# Mutating a minibinder against an archaeal NDP-sugar synthase

The binder covered a patch of strands and adjoining loops on an NDP-sugar synthase from a Candidatus Lokiarchaeota archaeon. This surface mixed exposed tyrosines and aliphatic side chains with acidic residues and lysines. The binder, 86 residues long, met it with helices 3 and 4 and the loop between them.

Target sequence: MKEELKAIERILVDIKSISKEELNNMLKSLFTKISNHIDNYIGDYPTFIEPVYLEGNVEIGDDVLLGPNVYIGANVKIGDYVELSNTIIFDDVILGNNLKLENCIIAPNSHLNFENFKCNSTILSGKADSEKNLTKLSF

Starting binder sequence: SGEAERAVRELIAAIEAAFRSSPAEAPVRLDRINARFAELRASFSDDQKQRLIDAKRLAFFKNIDDFDERAKLFPQERRLHKTLIQ

In silico complex, binder last:
């Protein structure tokens, strides 16, 4: 799991170095290796569909559905009414409310400071107060 | 207790029916479910509360995909969560 996460994180720095097919294969491989680790978070009754792996200091809002195949990096804050599946969230990410992310990769330090957003098979990055200001790269 | 467990199963079925019902019916059904939550929450274990919240959340997300339609039900849906955990 950790080696695959490091490999994906390095690719985020130089995304043109990889084809869409290669990135999808890396994600599929990573998803087979996500262990379940959901014992440590701040939040009221989140719903997990295993496997879900949470790093330290994760804050989860109300009515959040996580999984399957979700990795959440350290110091991540998740708003209300968020659905994540087949999705990798790196460290220090902030997610707003009412989001649905499927097969996505959220780059470290990204802030999705907005709501009512749905995305599939996309790399998301940047500190954005609106959807238009978020960097999106489909894969 | 057996009474509490039976009530949980009945409430899960009611939740699923409410989110499948028409836009005019759904708020009314959710308000009735909320009244039952307020009445019975002291008898529910943490596991039973988790099961009710999971069922509510899964039914909401499964049956309503449009964000504008979801927003119309946020007042009732949020109230269910707050009532059950307080």
């Amino acid at each position: 799991m950790k080696e695959e996460l490091k490999a994906i994180e390095r690719i985020l720095v130089d995304i043109k170095s990889i084809s869409k097919e290669e990135l999808n294969n890396m994600l599929k491989s990573l998803f087979t290796k996500i262990s379940n680790h959901i014992d440590n978070y701040i939040g009221d009754y989140p719903t997990f569909i295993e496997p879900v792996y949470l790093e330290g200091n994760v804050e989860i809002g109300d009515d959040v559905l996580l999984g399957p195949n979700v990795y959440i990096g350290a110091n991540v804050k998740i708003g209300d009414y968020v659905e994540l599946s087949n999705t990798i969230i790196f460290d220090d990410v902030i997610l707003g409310n009412n989001l649905k992310l499927e097969n996505c990769i959220i780059a470290p330090n990204s802030h999705l400071n907005f709501e009512n957003f749905k995305c599939n098979s996309t790399i998301l990055s940047g500190k954005a107060d609106s959807e238009k200001n978020l960097t999106k790269l489909s894969f | 207790s057996g009474e509490a467990e039976r009530a949980v199963r009945e409430l899960i079925a009611a939740i699923e029916a409410a989110f499948r019902s028409s836009p005019a019916e759904a708020p009314v059904r959710l308000d009735r479910i909320n009244a039952r939550f307020a009445e019975l929450r002291a008898s529910f274990s943490d596991d039973q509360k988790q099961r009710l919240i999971d069922a509510k959340r899964l039914a909401f997300f499964k049956n309503i995909d449009d964000f504008d339609e979801r927003a119309k039900l946020f007042p009732q849906e949020r109230r269910l969560h707050k009532t059950l955990i307080q």

All structures and binding outcomes here were predicted by computer, not measured. Each round made one mutation in the current lead, the best design up to that point, and compared the two.

## Round 1: phenylalanine 67 to leucine

The binder's Phe67, on helix 4, rested against target residues Asn98, Asn116, Phe117 and Lys118. When leucine replaced it, predicted binding went up, and the variant became the current lead.

Leu67 kept all those neighbours and added a backbone hydrogen bond to the target's Asn98. The smaller hydrophobic side chain may have let the helix settle better, although contacts also shifted elsewhere.

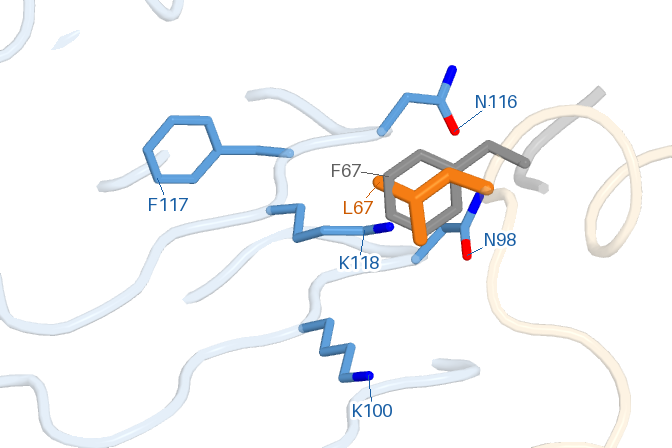
Phenylalanine 67 to leucine, with the old side chain gray, the new one orange, and target residues including Asn98, Phe117 and Lys118 blue. Dashes in these pictures mark polar contacts in a single prediction; the discussion ignores those that don't recur across predictions.

## Round 2: alanine 71 to glycine

One turn along helix 4, Ala71 only grazed the target's Asn98. Changing it to glycine seemed to hurt predicted binding, so alanine stayed.

Gly71 had no lasting contact with the target. With so little contact to lose, the likelier cost was glycine's flexibility, which tends to destabilize a helix.

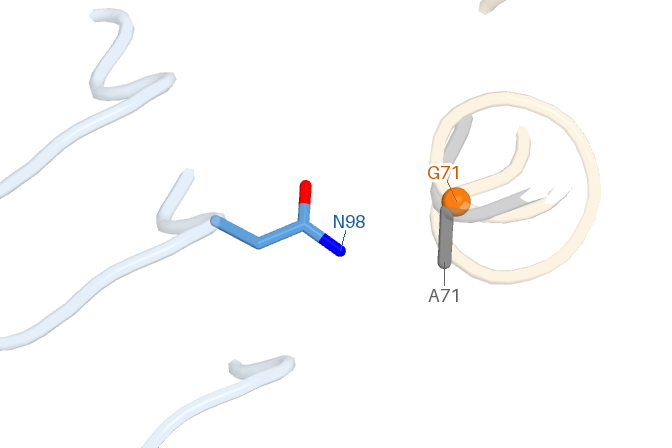
Alanine 71 to glycine, beside the target's Asn98.

## Round 3: leucine 67 to glutamate

The binder's Leu67, lying against the target's Asn98, Asn116, Phe117 and Lys118, was changed to glutamate. This was predicted to leave the binder holding the target far less tightly, and leucine was retained.

Glu67 touched only Lys118 of that group and formed no salt bridge with it. Since both phenylalanine and leucine had engaged the whole patch, the site apparently preferred a nonpolar side chain despite the nearby positive charge.

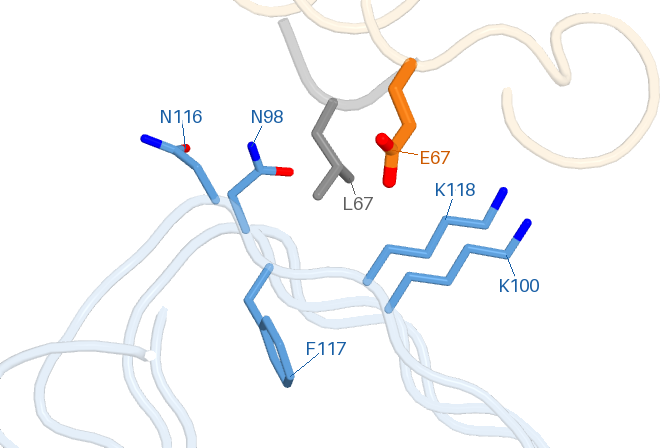
Leucine 67 to glutamate, with target residues Asn98, Asn116, Phe117 and Lys118.

## Round 4: glutamate 77 to methionine

Glu77, on binder helix 4, lay against the target's Asp63, bringing two negative charges together. The computed verdict on methionine was greatly improved binding, and this variant became the current lead.

Met77 still leaned on the same aspartate, and no contacts were gained elsewhere. The benefit probably came from removing repulsion while preserving packing.

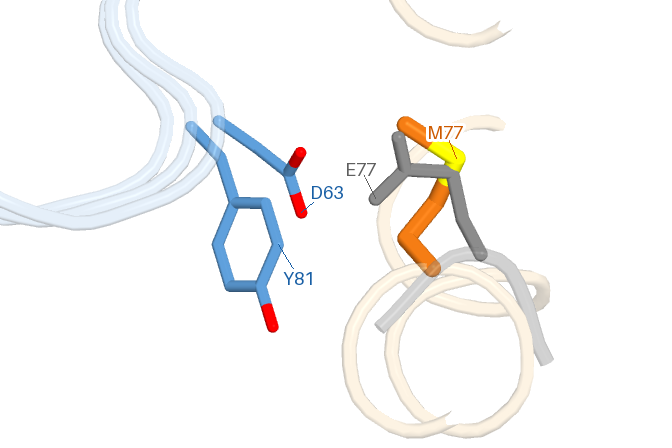
Glutamate 77 to methionine, near the target's Asp63 and Tyr81.

## Round 5: methionine 77 to leucine

The binder's Met77, in contact with the target's Asp63, was next changed to leucine. The variant and the current lead were predicted to bind about equally, so methionine remained.

Leu77 rested on the target's Tyr81 instead. Either uncharged, helix-friendly side chain seemed able to fill this space, even with different partners.

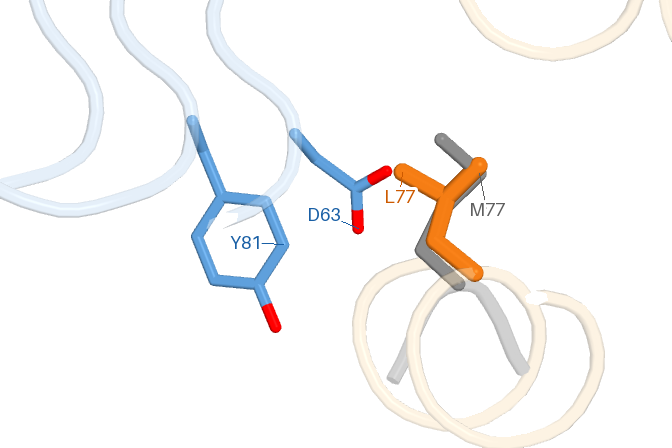
Methionine 77 to leucine, near the target's Asp63 and Tyr81.

## Round 6: isoleucine 85 to alanine

Ile85, near the end of binder helix 4, touched the target's Tyr45. Shortening it to alanine was judged about neutral for predicted binding, and the mutation was not carried forward.

Ala85 still reached the tyrosine, suggesting that isoleucine's extra bulk contributed little.

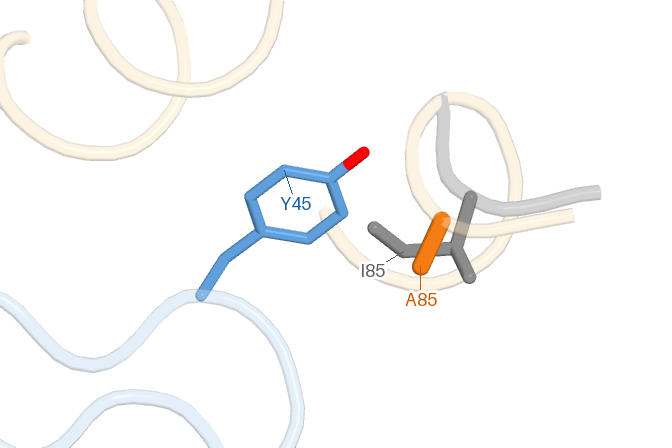
Isoleucine 85 to alanine, beside the target's Tyr45.

## Round 7: aspartate 54 to tryptophan

On binder helix 3, Asp54 sat against the target's Thr47 and hydrogen-bonded to it. With tryptophan in its place, modelled binding went down, and the current lead stood.

Trp54 touched the threonine but made no hydrogen bond. Either the missing bond or the large hydrophobic ring could have been responsible, and this round alone could not separate them.

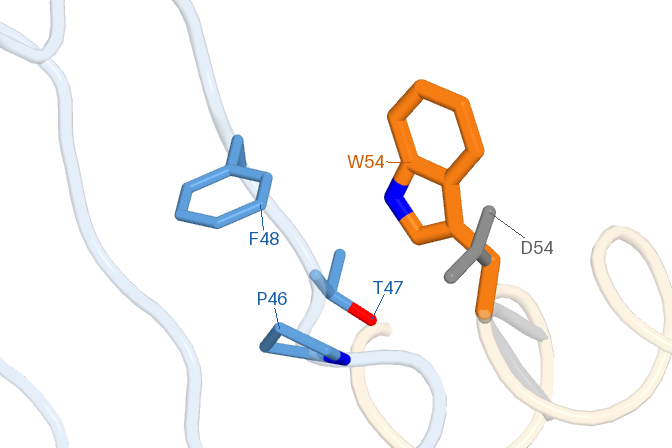
Aspartate 54 to tryptophan, with target residues Pro46, Thr47 and Phe48.

## Round 8: methionine 77 to glycine

The binder's Met77, which leaned on the target's Asp63, was reduced to glycine. The mutation appeared to hurt predicted binding severely and was set aside.

Gly77 scarcely reached the target's Asp63 or Tyr81. Lacking a negative charge was evidently not enough: the position probably also needed the bulk or helix stability that methionine and leucine supplied.

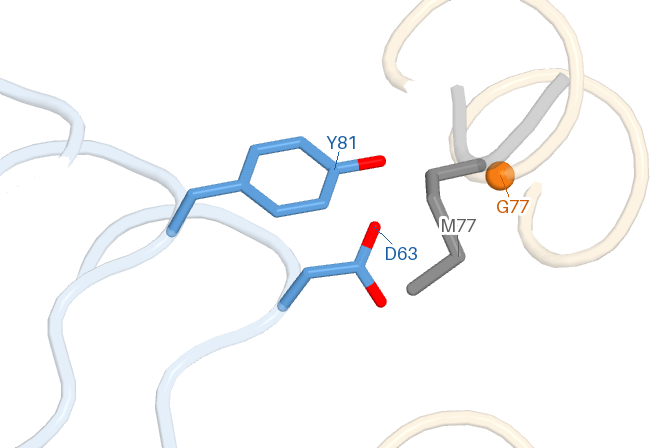
Methionine 77 to glycine, near the target's Asp63 and Tyr81.

## Round 9: aspartate 54 to leucine

Leucine was tried in place of the binder's Asp54, a hydrogen-bond partner of the target's Thr47. The resulting binder was expected to hold the target less tightly, so aspartate stayed.

Leu54 made only glancing contact with the threonine, and the binder's Gln50 and Ile53 lost their packing against the target's Tyr45. As with tryptophan, a larger hydrophobic residue seemed ill suited to this polar spot.

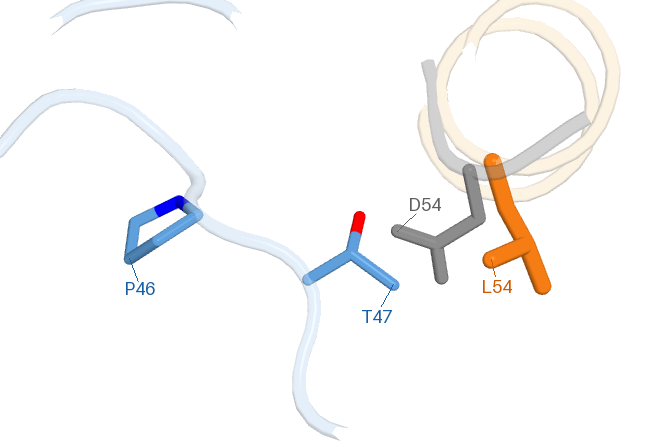
Aspartate 54 to leucine, beside the target's Pro46 and Thr47.

## Round 10: arginine 57 to tyrosine

Arg57, on binder helix 3, formed a salt bridge with the target's Asp63 and hydrogen bonds to its Thr47 and the backbone of its Tyr45. The predicted verdict on tyrosine was sharply reduced binding, and the current lead was unchanged.

Tyr57 lay across target residues Asp63, Val64 and Leu65 and bonded to the aspartate's backbone, but arginine's polar links were gone. The binder's Phe61 also lost contact with the target's Tyr81. The rigid ring may have disturbed its neighbour while giving up a useful bond to the target's Thr47.

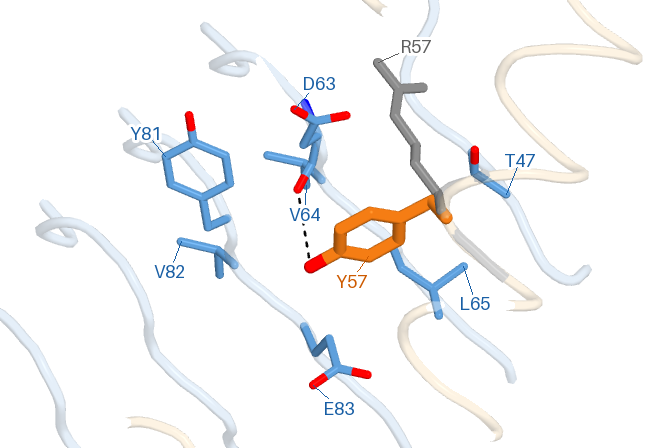
Arginine 57 to tyrosine, with target residues including Thr47, Asp63, Val64 and Leu65.

## Round 11: phenylalanine 74 to leucine

Phe74, on binder helix 4, touched both Tyr81 and Asn98 of the target. Compared with the current lead, the leucine variant was predicted to bind far more weakly, and it was dropped.

Leu74 reached only the tyrosine, and the binder's Leu67 also stopped packing against the target's Asn98. The substitution that had helped at position 67 thus hurt here, probably because spanning both target residues required the longer aromatic side chain.

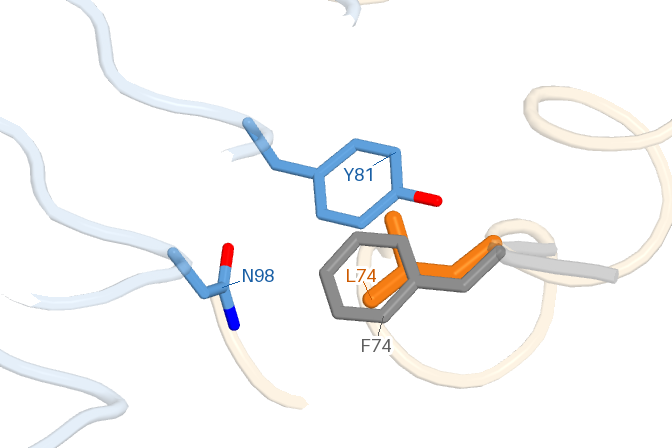
Phenylalanine 74 to leucine, with the target's Tyr81 and Asn98.

## Round 12: aspartate 54 to threonine

The binder's Asp54, still bonded to the target's Thr47, was changed to threonine. The computed effect on binding was roughly neutral, and aspartate was kept.

Thr54 hardly touched the target's Thr47, so the hydrogen bond appeared dispensable. The losses with tryptophan and leucine were therefore better explained by their size or hydrophobicity.

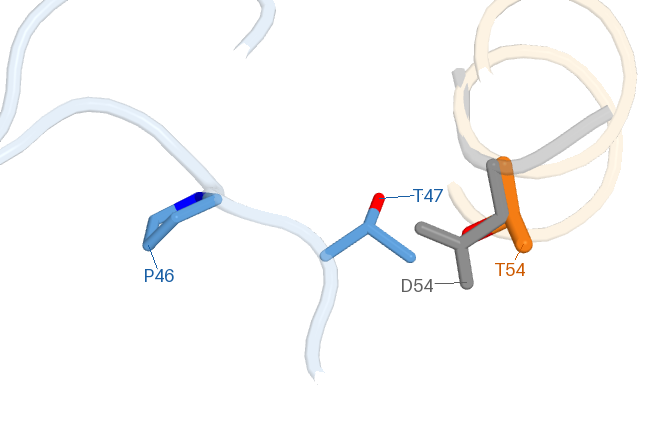
Aspartate 54 to threonine, beside the target's Pro46 and Thr47.

## Round 13: arginine 57 to asparagine

The binder's Arg57 linked target residues Tyr45, Thr47 and Asp63. When asparagine was substituted, predicted binding rose, and the variant became the current lead.

Asn57 gave up the salt bridge but still touched the target's Asp63, kept the hydrogen bond to its Thr47, and added one to the backbone of its Val64. The binder's Phe61 also gained contact with that valine. A compact polar side chain apparently suited this site better than either long arginine or bulky tyrosine.

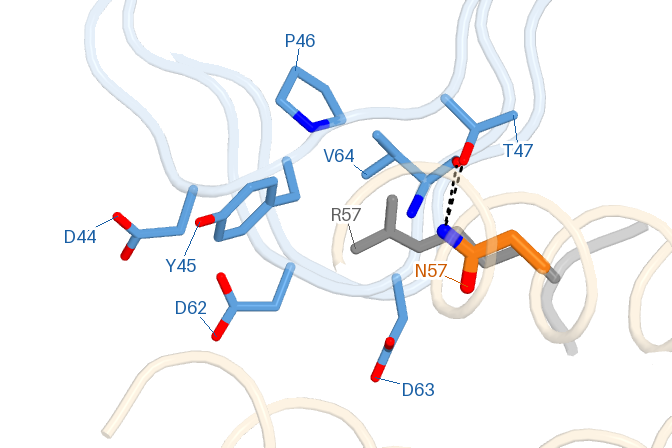
Arginine 57 to asparagine, with target residues including Tyr45, Thr47, Asp63 and Val64.

## Round 14: phenylalanine 61 to aspartate

Phe61, on binder helix 3, covered two stretches of the target, Asp63 to Leu65 and Tyr81 to Glu83. Aspartate here seemed to harm modelled binding and was not adopted.

Asp61 gained a salt bridge to the target's Lys100, but of the former partners it kept only Leu65 and the like-charged Glu83. The new ion pair probably could not repay the lost packing and added repulsion.

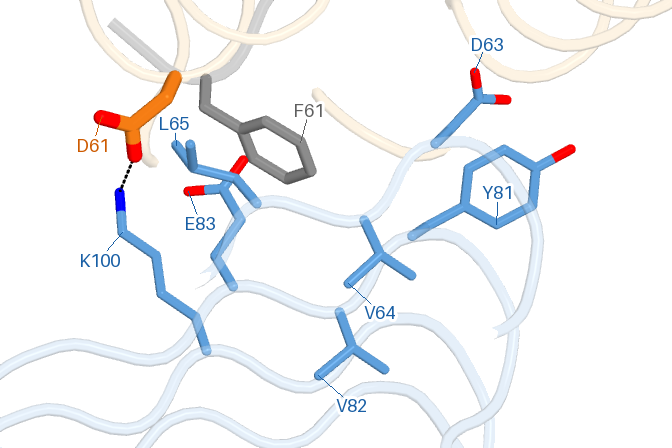
Phenylalanine 61 to aspartate, with target residues including Leu65, Tyr81, Glu83 and Lys100.

## Round 15: histidine 81 to arginine

The binder's His81, on helix 4, touched the target's Asp44 and Asp62, hydrogen-bonding to the backbone of the first and also to the second. Arginine was predicted to leave binding about as tight as before, so histidine stayed.

Arg81 formed salt bridges with the target's Asp62 and Asp63, while the binder's Asn57 lost its bond to the target's Val64 backbone. The gains and losses may have cancelled.

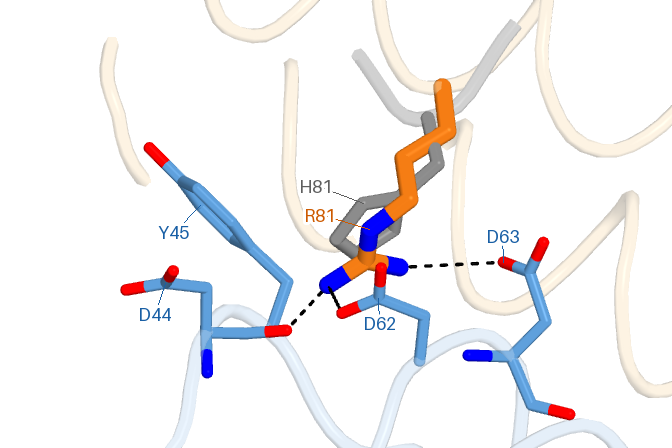
Histidine 81 to arginine, with target residues Asp44, Tyr45, Asp62 and Asp63.

## Round 16: aspartate 65 to asparagine

Asp65, in the binder's connecting loop, formed salt bridges with the target's Lys100 and Lys118, plus a backbone hydrogen bond to the latter. The computed verdict on asparagine was essentially unchanged binding, and aspartate remained.

Asn65 kept the backbone bond and hydrogen-bonded to the target's Lys100. Neutral polar contacts seemed sufficient, perhaps because salt bridges exposed to water often contribute little.

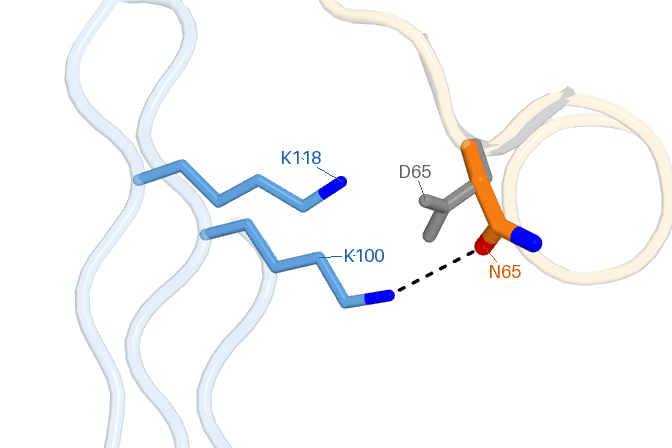
Aspartate 65 to asparagine, with the target's Lys100 and Lys118.

## Round 17: lysine 56 to methionine

Lys56, on binder helix 3, formed a salt bridge with the target's Asp63. Set against the current lead, the methionine variant was predicted to bind much more weakly, and lysine was retained.

Met56 made no persistent target contact, and the binder's Asn57 and Phe61 both lost their links to the target's Val64. Methionine resembles lysine in shape, so the missing charge was the likely cause, especially as position 57 no longer offered the aspartate a positive partner.

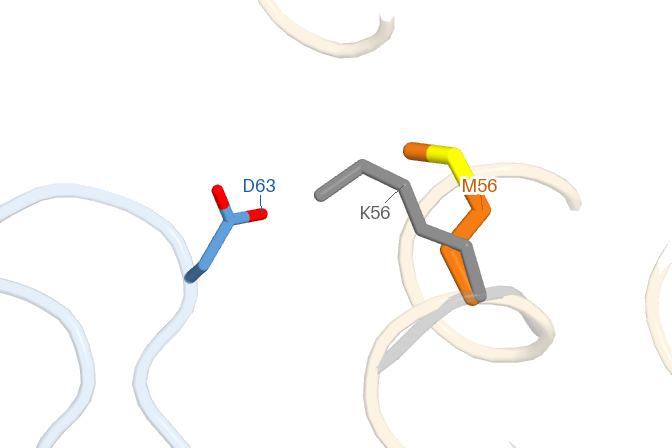
Lysine 56 to methionine, near the target's Asp63.

## The final design

The best design was the lead from round 13, which combined phenylalanine 67 to leucine, glutamate 77 to methionine and arginine 57 to asparagine. It was predicted to bind far better than the starting design, and its interface was modelled with confidence.

Final binder sequence: SGEAERAVRELIAAIEAAFRSSPAEAPVRLDRINARFAELRASFSDDQKQRLIDAKNLAFFKNIDDLDERAKLFPQMRRLHKTLIQ

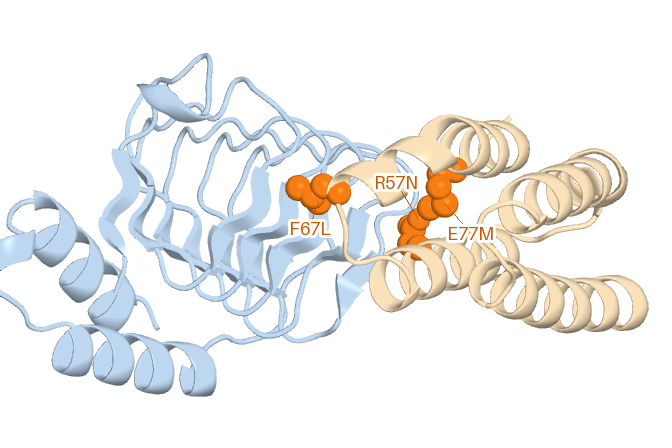
The whole final complex, with the target pale blue, the binder pale orange, and side chains that differ from the start as orange spheres.

## What this target wanted from a binder

The predictions favored nonpolar packing matched to each site. Phenylalanine was preferred at binder position 61, over the target's strands, and at 74, across its Tyr81 and Asn98. At binder position 67, leucine did better than the aromatic ring.

Around the target's Asp63, they favored three complementary binder residues: a positive lysine at 56, a compact, hydrogen-bonding asparagine at 57, and methionine or leucine at 77. Binder position 54 suited a small polar residue, while 65, 81 and 85 each tolerated the one alternative tried.

The predictions argued against acidic side chains at binder positions 61, 67 and 77, glycine within helix 4, large hydrophobic residues at 54, and tyrosine at 57. They gave no reward for new salt bridges that came at the expense of existing packing or hydrogen bonds.